# Designing a minibinder for the lectin domain of SD2-5

The binder covers a surface of strands and loops on the bulb-type lectin domain of SD2-5, a G-type lectin S-receptor-like serine/threonine-protein kinase from Arabidopsis thaliana. This surface offers several phenylalanines, accessible strand backbone and scattered charges. The 88-residue minibinder meets it mainly with a long loop, a short strand and its second helix.

Target sequence: FGGSQMNYINNDGIFLESNNSAFGFGFVTTQDSVTLFTLSIIHKSSTKLIWSANRASPVSNSDKFVFDDNGNVVMEGTEVWRLDNSGKNASRIELRDSGNLVVVSVDGTSIWESFD

Starting binder: LSRREALEILRRNLNKPVLDPEASGGRIEFSAAMTTFANIIENPEKYTSREAYELLSVLDSMNYSEEDKERLRELLEEKIEEIEELER

Predicted starting complex, target first:
Amino acid sequence: FGGSQMNYINNDGIFLESNNSAFGFGFVTTQDSVTLFTLSIIHKSSTKLIWSANRASPVSNSDKFVFDDNGNVVMEGTEVWRLDNSGKNASRIELRDSGNLVVVSVDGTSIWESFD
Amino acid sequence: LSRREALEILRRNLNKPVLDPEASGGRIEFSAAMTTFANIIENPEKYTSREAYELLSVLDSMNYSEEDKERLRELLEEKIEEIEELER
């Protein structure tokens, strides 16, 4: 299932973009509904979803992506997916030019990667 | 409020390629409603008026200034009228 079969209406729901502009990360509409979403990494020119946090359990308008003060990555409003990074000194999330989404610690080491 | 200006408001805190809470003043959040709002601006014909009214009710909970929320509300109300005309 390399390429996504989902069509999204536009790229304006992307809130992270790789430096080479080839990849985006954000909420992408499902094929079934314009108000249901997956949190996904998209290869923008091909419109393929290369990774999704919640492919089987889409979320709605009332749900949020959150990167909190403890380094956790959560979807607030639902419990379909989370990364528990408490105590790991998470400092930032990067979308790399390879399309890999990485949670990075304060010392620069990788805590979590979407390619794993 | 133009389409371009509305999209700038919606994506005001877009970071490339990094999300860094310390640089952003702490906790970072993005609503899935941001995607719906952008799509209604670009493709209102794909939405029902019910869906647009639902988005209007979610707007108050989104993390924007009250000034920006009011500007987005005015545009969404305009788009609701467009959608209602299409439904007739």

All structures and binding outcomes here are computed predictions, and none has been measured. Each mutant is compared with the parent sequence, the best design so far, which stays the same unless a change is explicitly carried forward. Changes are always in the binder.

## 1. Phe30→Val

Phe30, in the binder's strand, rests against target Phe15 and Phe65 and shares a backbone hydrogen bond with the latter. The predicted binding call for Phe30→Val is a large loss. Valine keeps the backbone bond and touches target Tyr8 and Phe15, but loses the packing against Phe65, and the binder shifts. It is probably too short to span both phenylalanines.

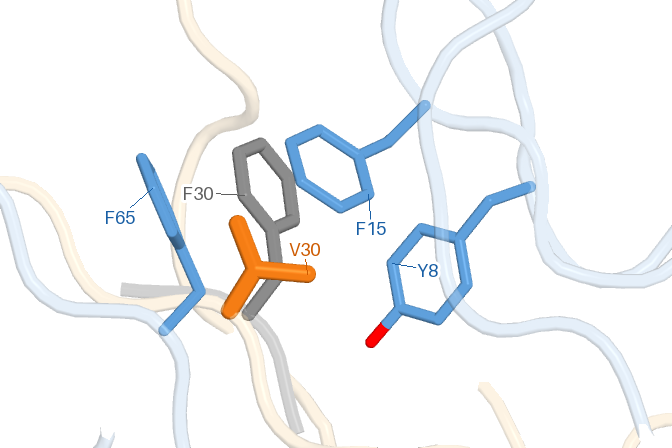
Phe30→Val near target Tyr8, Phe15 and Phe65, with the old side chain gray, the new one orange and target residues blue. Here and below, any dashes link polar atoms that lie close in one sampled model; a bond that most other predictions lack is treated as absent in the text.

## 2. Tyr47→Leu

Binder loop residue Tyr47 lies against target Val34 and Thr35 and hydrogen-bonds to the Val34 backbone. As far as predicted binding goes, Tyr47→Leu is strongly detrimental. No reliable arrangement of the complex emerges, so we can only infer that this target loop prefers a flat ring to a branched chain.

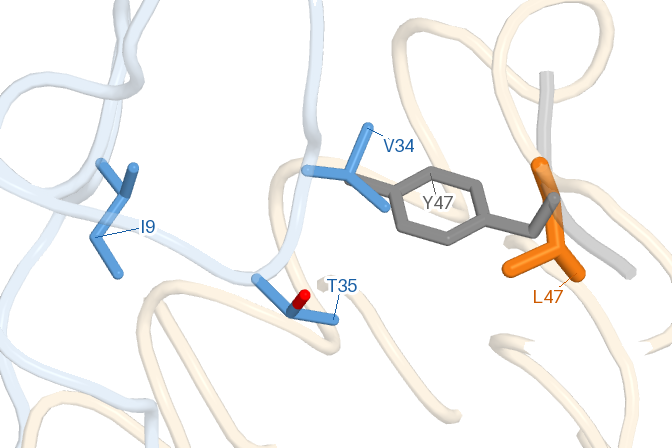
Tyr47→Leu with target Ile9, Val34 and Thr35.

## 3. Ile28→Tyr

In the binder's strand, Ile28 meets target Phe67 through both side-chain contact and a backbone hydrogen bond. The computed effect of Ile28→Tyr on binding, judged against the parent sequence, is a large reduction. The mutant cannot be placed with confidence. Perhaps the larger ring crowds the paired strands.

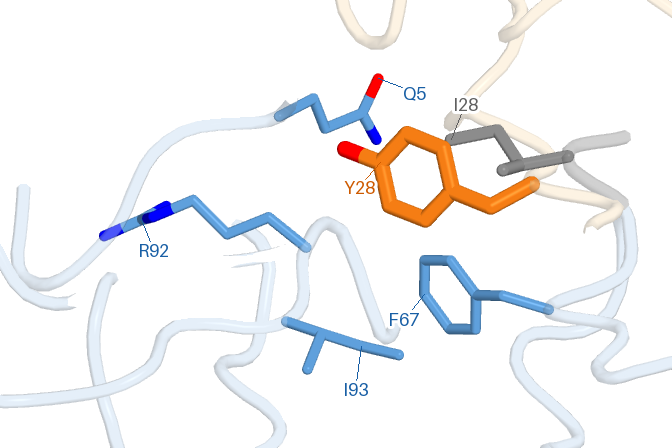
Ile28→Tyr with target Phe67, Arg92 and Ile93.

## 4. Glu51→Gln

Glu51, in the binder's third helix, touches target Thr35. The modelled binding call for Glu51→Gln is a probable loss. Glutamine keeps that contact, while elsewhere binder Arg11 loses its salt bridge to target Asp12. Removing the charge may matter, but the local contacts do not show why.

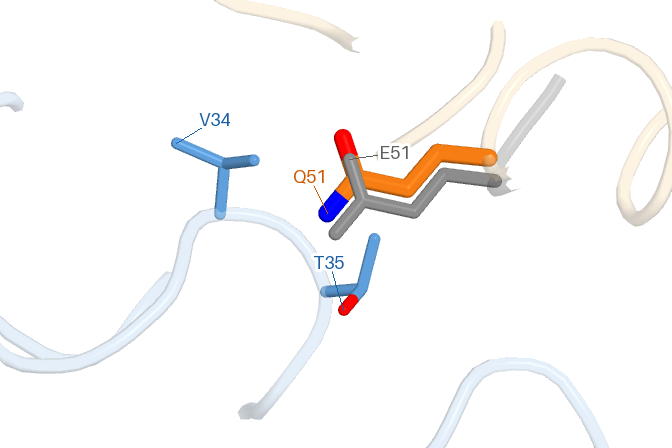
Glu51→Gln beside target Val34 and Thr35.

## 5. Thr35→Ala

From the second helix, binder Thr35 contacts target Gly13 and Phe37 and hydrogen-bonds to the backbone of target Phe27. For predicted binding, Thr35→Ala is probably detrimental. Alanine retains only the Phe37 contact, suggesting that a lone methyl group underfills the site.

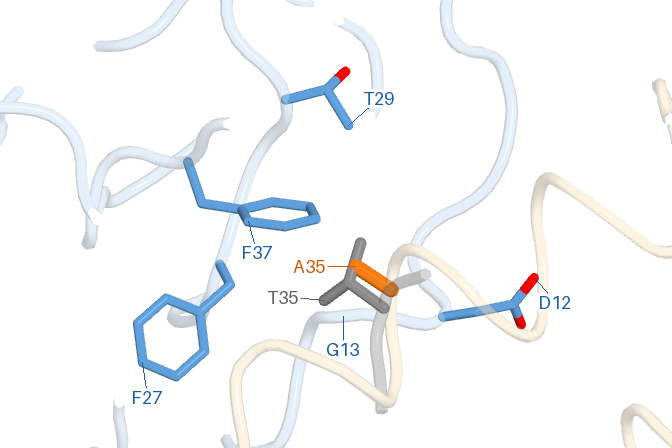
Thr35→Ala among target Gly13, Phe27 and Phe37.

## 6. Lys16→Arg

Lys16, in the binder's long loop, forms a salt bridge with target Glu17. The expected effect of Lys16→Arg on binding is an improvement, and the change is carried forward. Arginine preserves the positive charge yet only grazes target Leu16 and Glu17, so the contacts leave the gain unexplained.

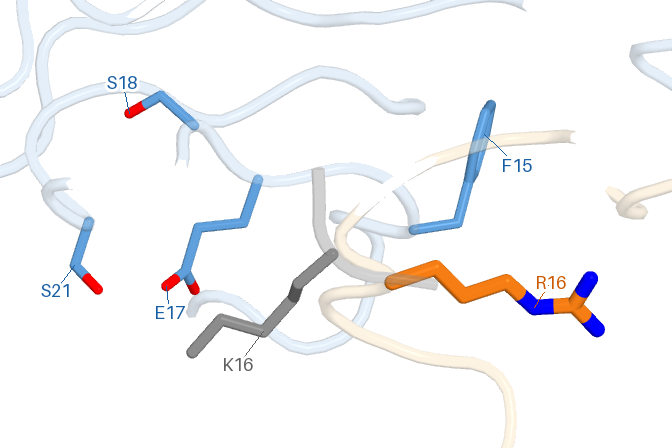
Lys16→Arg with target Phe15, Glu17 and Ser18.

## 7. Arg16→Val + Pro17→Lys + Asn39→Gln

Binder Arg16 and Pro17 skim the target around Glu17, while binder Asn39, in the second helix, touches target Ile9 and hydrogen-bonds to Asn10. The computed binding call for the three changes is a large loss.

The binder shifts: its Val16 and Lys17 meet target Gly3 and Phe1, respectively, and its Gln39 bonds to target Asp12. Binder Thr35 loses target Phe27 and Phe37. This displacement may explain the result, but no single change can be blamed.

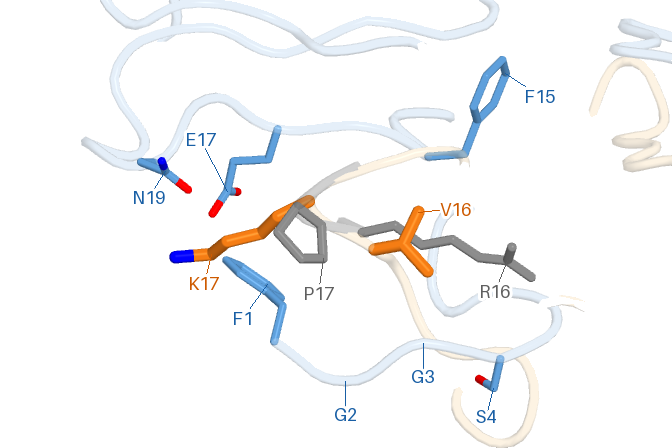
Arg16→Val + Pro17→Lys with target Phe1, Gly3 and Glu17.

## 8. Val18→Thr + Ala32→Pro + Ala38→Ile

Binder loop residue Val18 touches target Arg92. In the second helix, Ala32 contacts target Phe27 and Phe37 and bonds to the Asp63 backbone, while binder Ala38 meets target Asp12. As far as modelled binding goes, the combination is detrimental.

The side-chain contacts persist and proline adds target Ser60 and Asn61, but, lacking an amide hydrogen, it gives up the backbone bond. The three contributions cannot be separated.

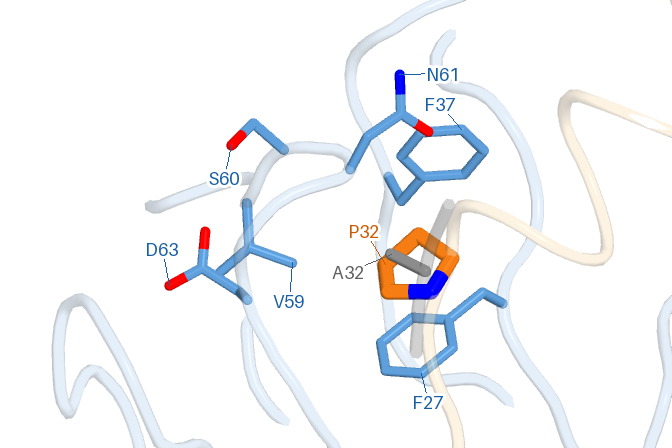
Ala32→Pro among target Phe27, Phe37, Ser60, Asn61 and Asp63.

## 9. Glu51→Asp

We return to binder Glu51, which leans on target Thr35. The predicted effect of Glu51→Asp on binding is neutral. The shorter acid still reaches that threonine. Set beside the glutamine mutant, this tentatively suggests that charge matters more here than length.

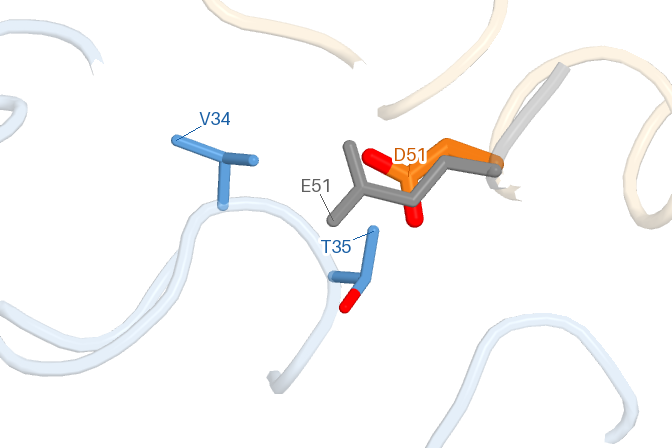
Glu51→Asp beside target Val34 and Thr35.

## 10. Asn39→Tyr

Binder Asn39 sits against target Ile9 and hydrogen-bonds to Asn10. The modelled binding call for Asn39→Tyr is a large loss. Tyrosine spreads over target Tyr8, Ile9, Asp12 and Thr29, while binder Leu19 loses target Phe15. The rigid ring may disturb how the binder sits, so added contacts need not mean a better fit.

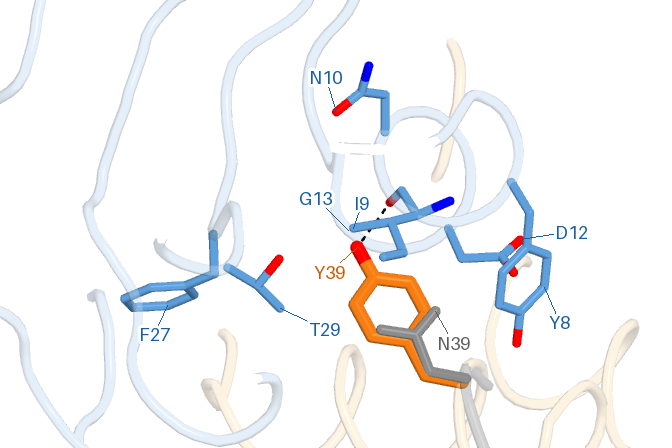
Asn39→Tyr with target Tyr8, Ile9, Asn10, Asp12 and Thr29.

## 11. Leu14→Pro

In the long loop, binder Leu14 nestles against target Ile14 and Phe15. In terms of expected binding, Leu14→Pro is detrimental. Proline makes no consistent contact with the target. It probably costs hydrophobic packing and may also restrict the loop's shape.

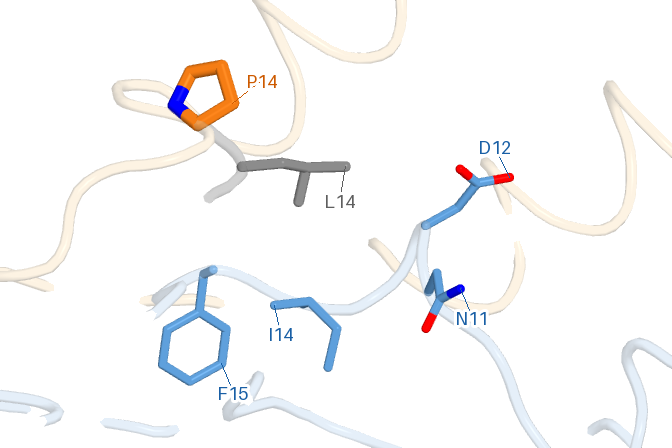
Leu14→Pro near target Ile14 and Phe15.

## 12. Arg27→Lys

Arg27, in the binder's strand, touches target Val66, bonds through its backbone to target Asp69 and forms a salt bridge with target Glu76. The computed effect of Arg27→Lys on binding is neutral. Lysine keeps Val66 and Asp69 as partners and adds target Asp68. The salt bridge disappears, so it seems dispensable.

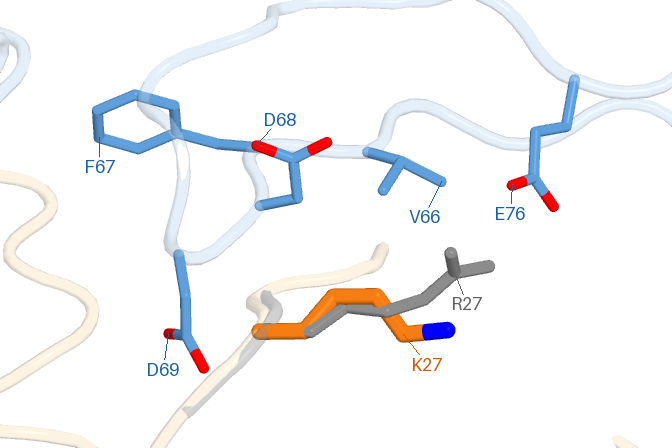
Arg27→Lys with target Val66, Asp68, Asp69 and Glu76.

## 13. Asn15→Trp + Pro17→Tyr + Tyr47→Phe

Binder Asn15 and Pro17 lie loosely near target Leu16 and Glu17, and binder Tyr47 touches target Val34. The predicted binding call for this trio is no change.

Both new residues in the long loop form backbone bonds with the target, and binder Phe47 covers target Val34 and Thr35. Binder Arg27, however, loses its polar contacts. Gains and losses may cancel.

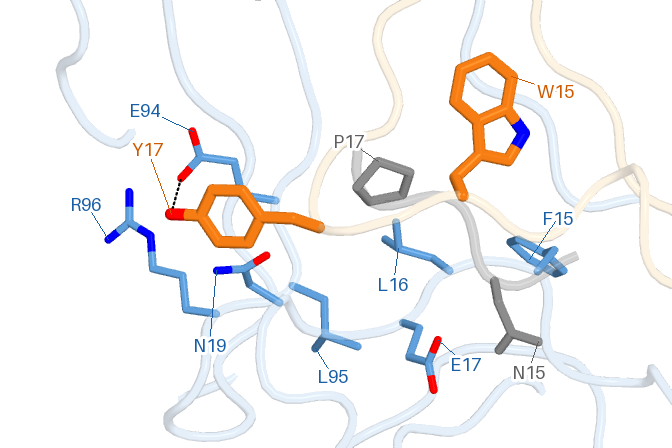
Asn15→Trp + Pro17→Tyr with target Phe15, Glu17, Glu94 and Leu95.

## 14. Asn15→Met + Leu19→Ile + Gly26→Arg

Binder loop residues Asn15 and Gly26 hardly reach the target, whereas Leu19 sits among target Phe15, Leu16, Phe65 and Ile93. As far as computed binding goes, these changes are strongly detrimental.

Isoleucine keeps those partners and adds target Phe67, which binder Ile28 loses. Methionine gains a backbone bond to target Phe15, and arginine makes only glancing contact. The binder's strand may be disturbed, though the responsible change is unknown.

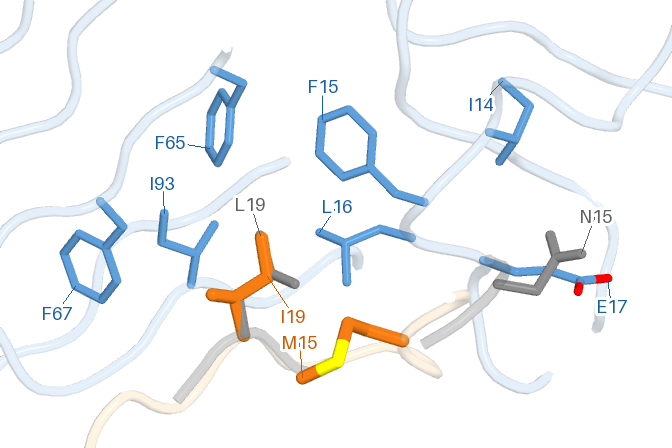
Asn15→Met + Leu19→Ile with target Phe15, Phe65, Phe67 and Ile93.

## 15. Ala38→Thr

Binder Ala38 touches target Asp12 from the second helix. The expected effect of Ala38→Thr on binding is neutral. Threonine makes the same contact, so there appears to be room for a slightly larger, polar group.

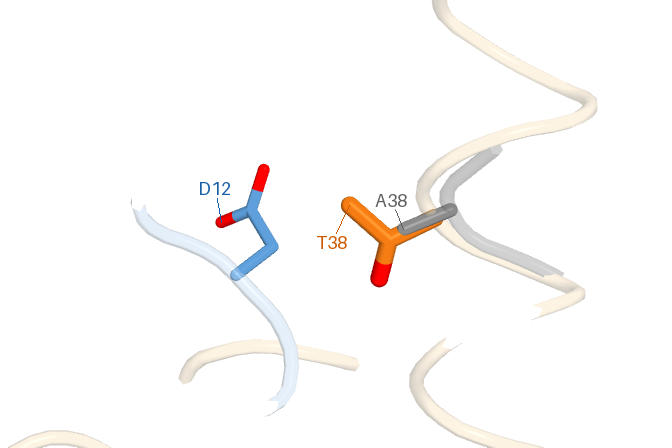
Ala38→Thr beside target Asp12.

## 16. Phe30→Ile

Binder Phe30 bridges target Phe15 and Phe65 in the parent sequence. The modelled binding call for Phe30→Ile is no change. Isoleucine keeps both contacts and the backbone bond. Since it is just one carbon larger than valine, hydrophobic reach seems to matter more than aromaticity.

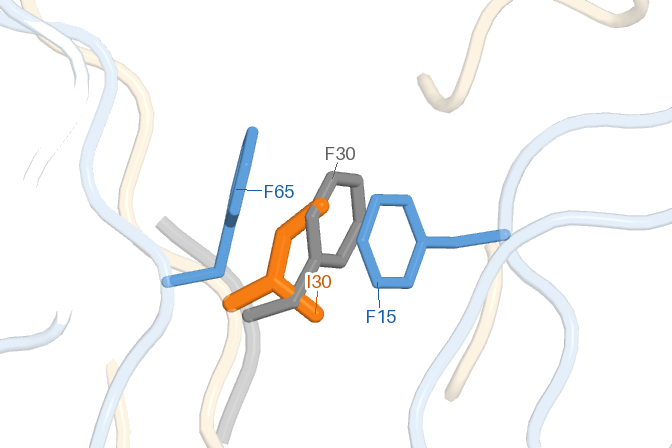
Phe30→Ile with target Phe15 and Phe65.

## 17. Pro17→Lys + Ala32→Pro + Asn39→Arg

Binder Pro17 brushes target Glu17 and its neighbours, Ala32 contacts target Phe27 and Phe37, and binder Asn39 meets target Ile9 and Asn10. For predicted binding, the combination is slightly beneficial, and all three changes are carried forward.

Lysine forms a salt bridge with target Glu17 and hydrogen-bonds to target Ser18, Asn19 and Ser21. Proline keeps both phenylalanines, while arginine lightly touches target Asp12 and Thr29. The new polar network may help, but no change is isolated, and Pro17→Lys and Ala32→Pro each appeared earlier in a losing combination.

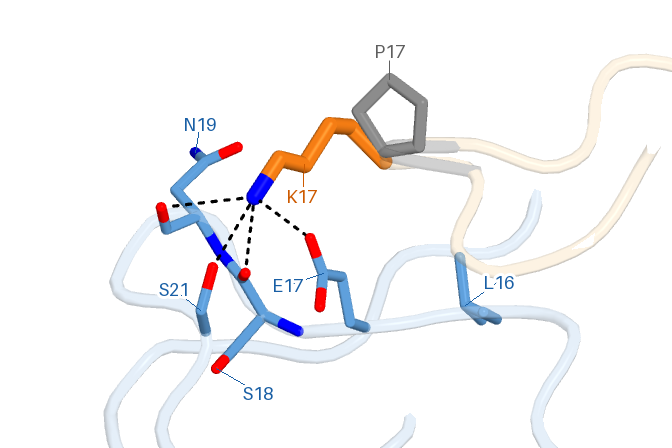
Pro17→Lys with target Glu17, Ser18, Asn19 and Ser21.

## 18. Asn15→Glu

Binder Asn15 now shares backbone bonds with target Ile14 and Phe15 and touches target Glu17. The computed effect of Asn15→Glu on binding is a reduction. Glutamate gains a salt bridge to target Lys44, but loses those backbone bonds and approaches the negative Glu17. Repulsion and lost pairing probably outweigh the new attraction.

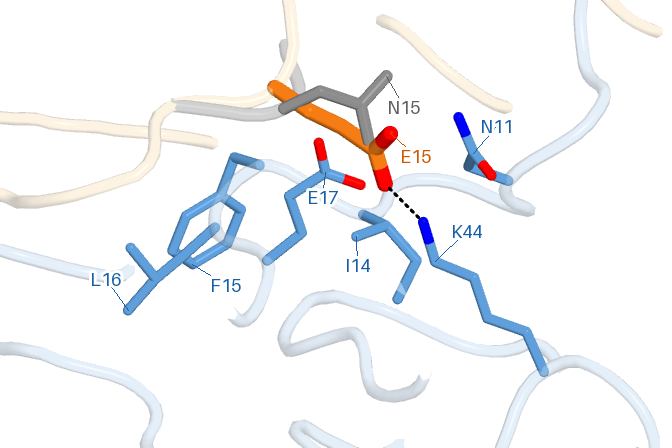
Asn15→Glu with target Ile14, Phe15, Glu17 and Lys44.

## 19. Thr35→Val

In this parent sequence, binder Thr35 contacts target Asp12, Gly13 and Phe37 and hydrogen-bonds to the Asp12 backbone. The predicted binding call for Thr35→Val is a slight gain, and the change is carried forward.

Valine stays against target Asp12 and Phe37, and binder Arg39 gains a salt bridge to target Asp12 and a hydrogen bond to Thr29. Together with the alanine mutant, this suggests that branched shape matters more than the hydroxyl.

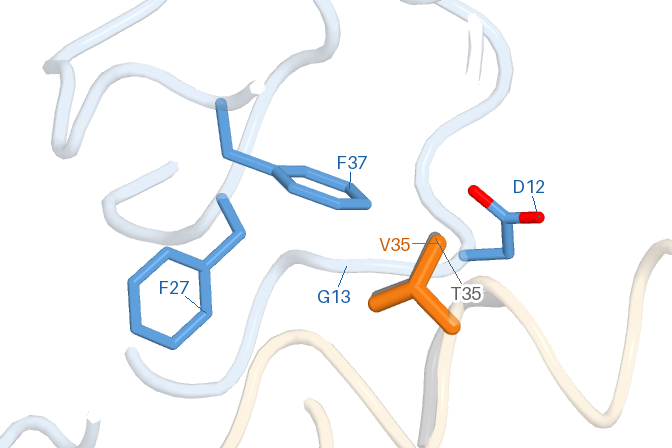
Thr35→Val among target Asp12, Gly13, Phe27 and Phe37.

## What this target wants from a binder

The best design combines Lys16→Arg + Pro17→Lys + Ala32→Pro + Thr35→Val + Asn39→Arg. It is predicted to bind far better than the starting design, with a confidently modelled interface.

Final binder: LSRREALEILRRNLNRKVLDPEASGGRIEFSPAMVTFARIIENPEKYTSREAYELLSVLDSMNYSEEDKERLRELLEEKIEEIEELER

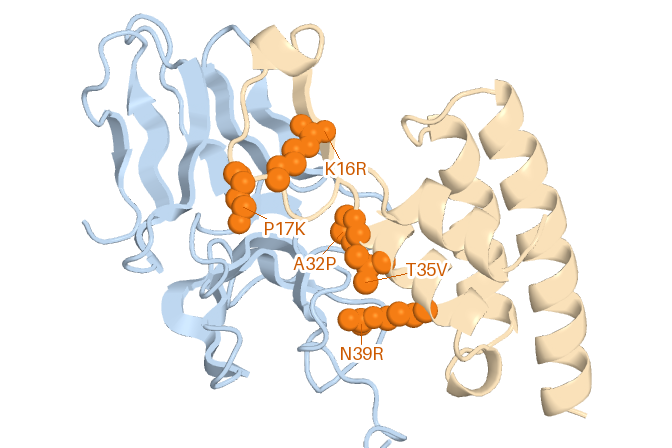
The final complex, with the target pale blue, the binder pale orange and side chains that differ from the start as orange spheres.

The predictions favor backbone pairing supported by well-fitted hydrophobic side chains. Binder positions 28 and 30 pair with target Phe67 and Phe65, and suit isoleucine at 28 and phenylalanine or isoleucine at 30. Binder Asn15 and Arg16 pair with the backbone around target Phe15, while binder Leu14 and Leu19 supply nonpolar contact. Against target Phe37, the best design uses compact proline at 32 and branched valine at 35.

Around this core, the predictions favor complementary charge, with binder Lys17 facing target Glu17 and binder Arg39 facing target Asp12, although neither was tested alone. They also lean toward an aromatic ring at binder position 47 and, less certainly, an acid at 51.

They disfavor undersized side chains at binder position 30 and probably 35, tyrosine at 28 or 39, leucine at 47, proline at 14, and glutamate at 15 beside the target's own Glu17.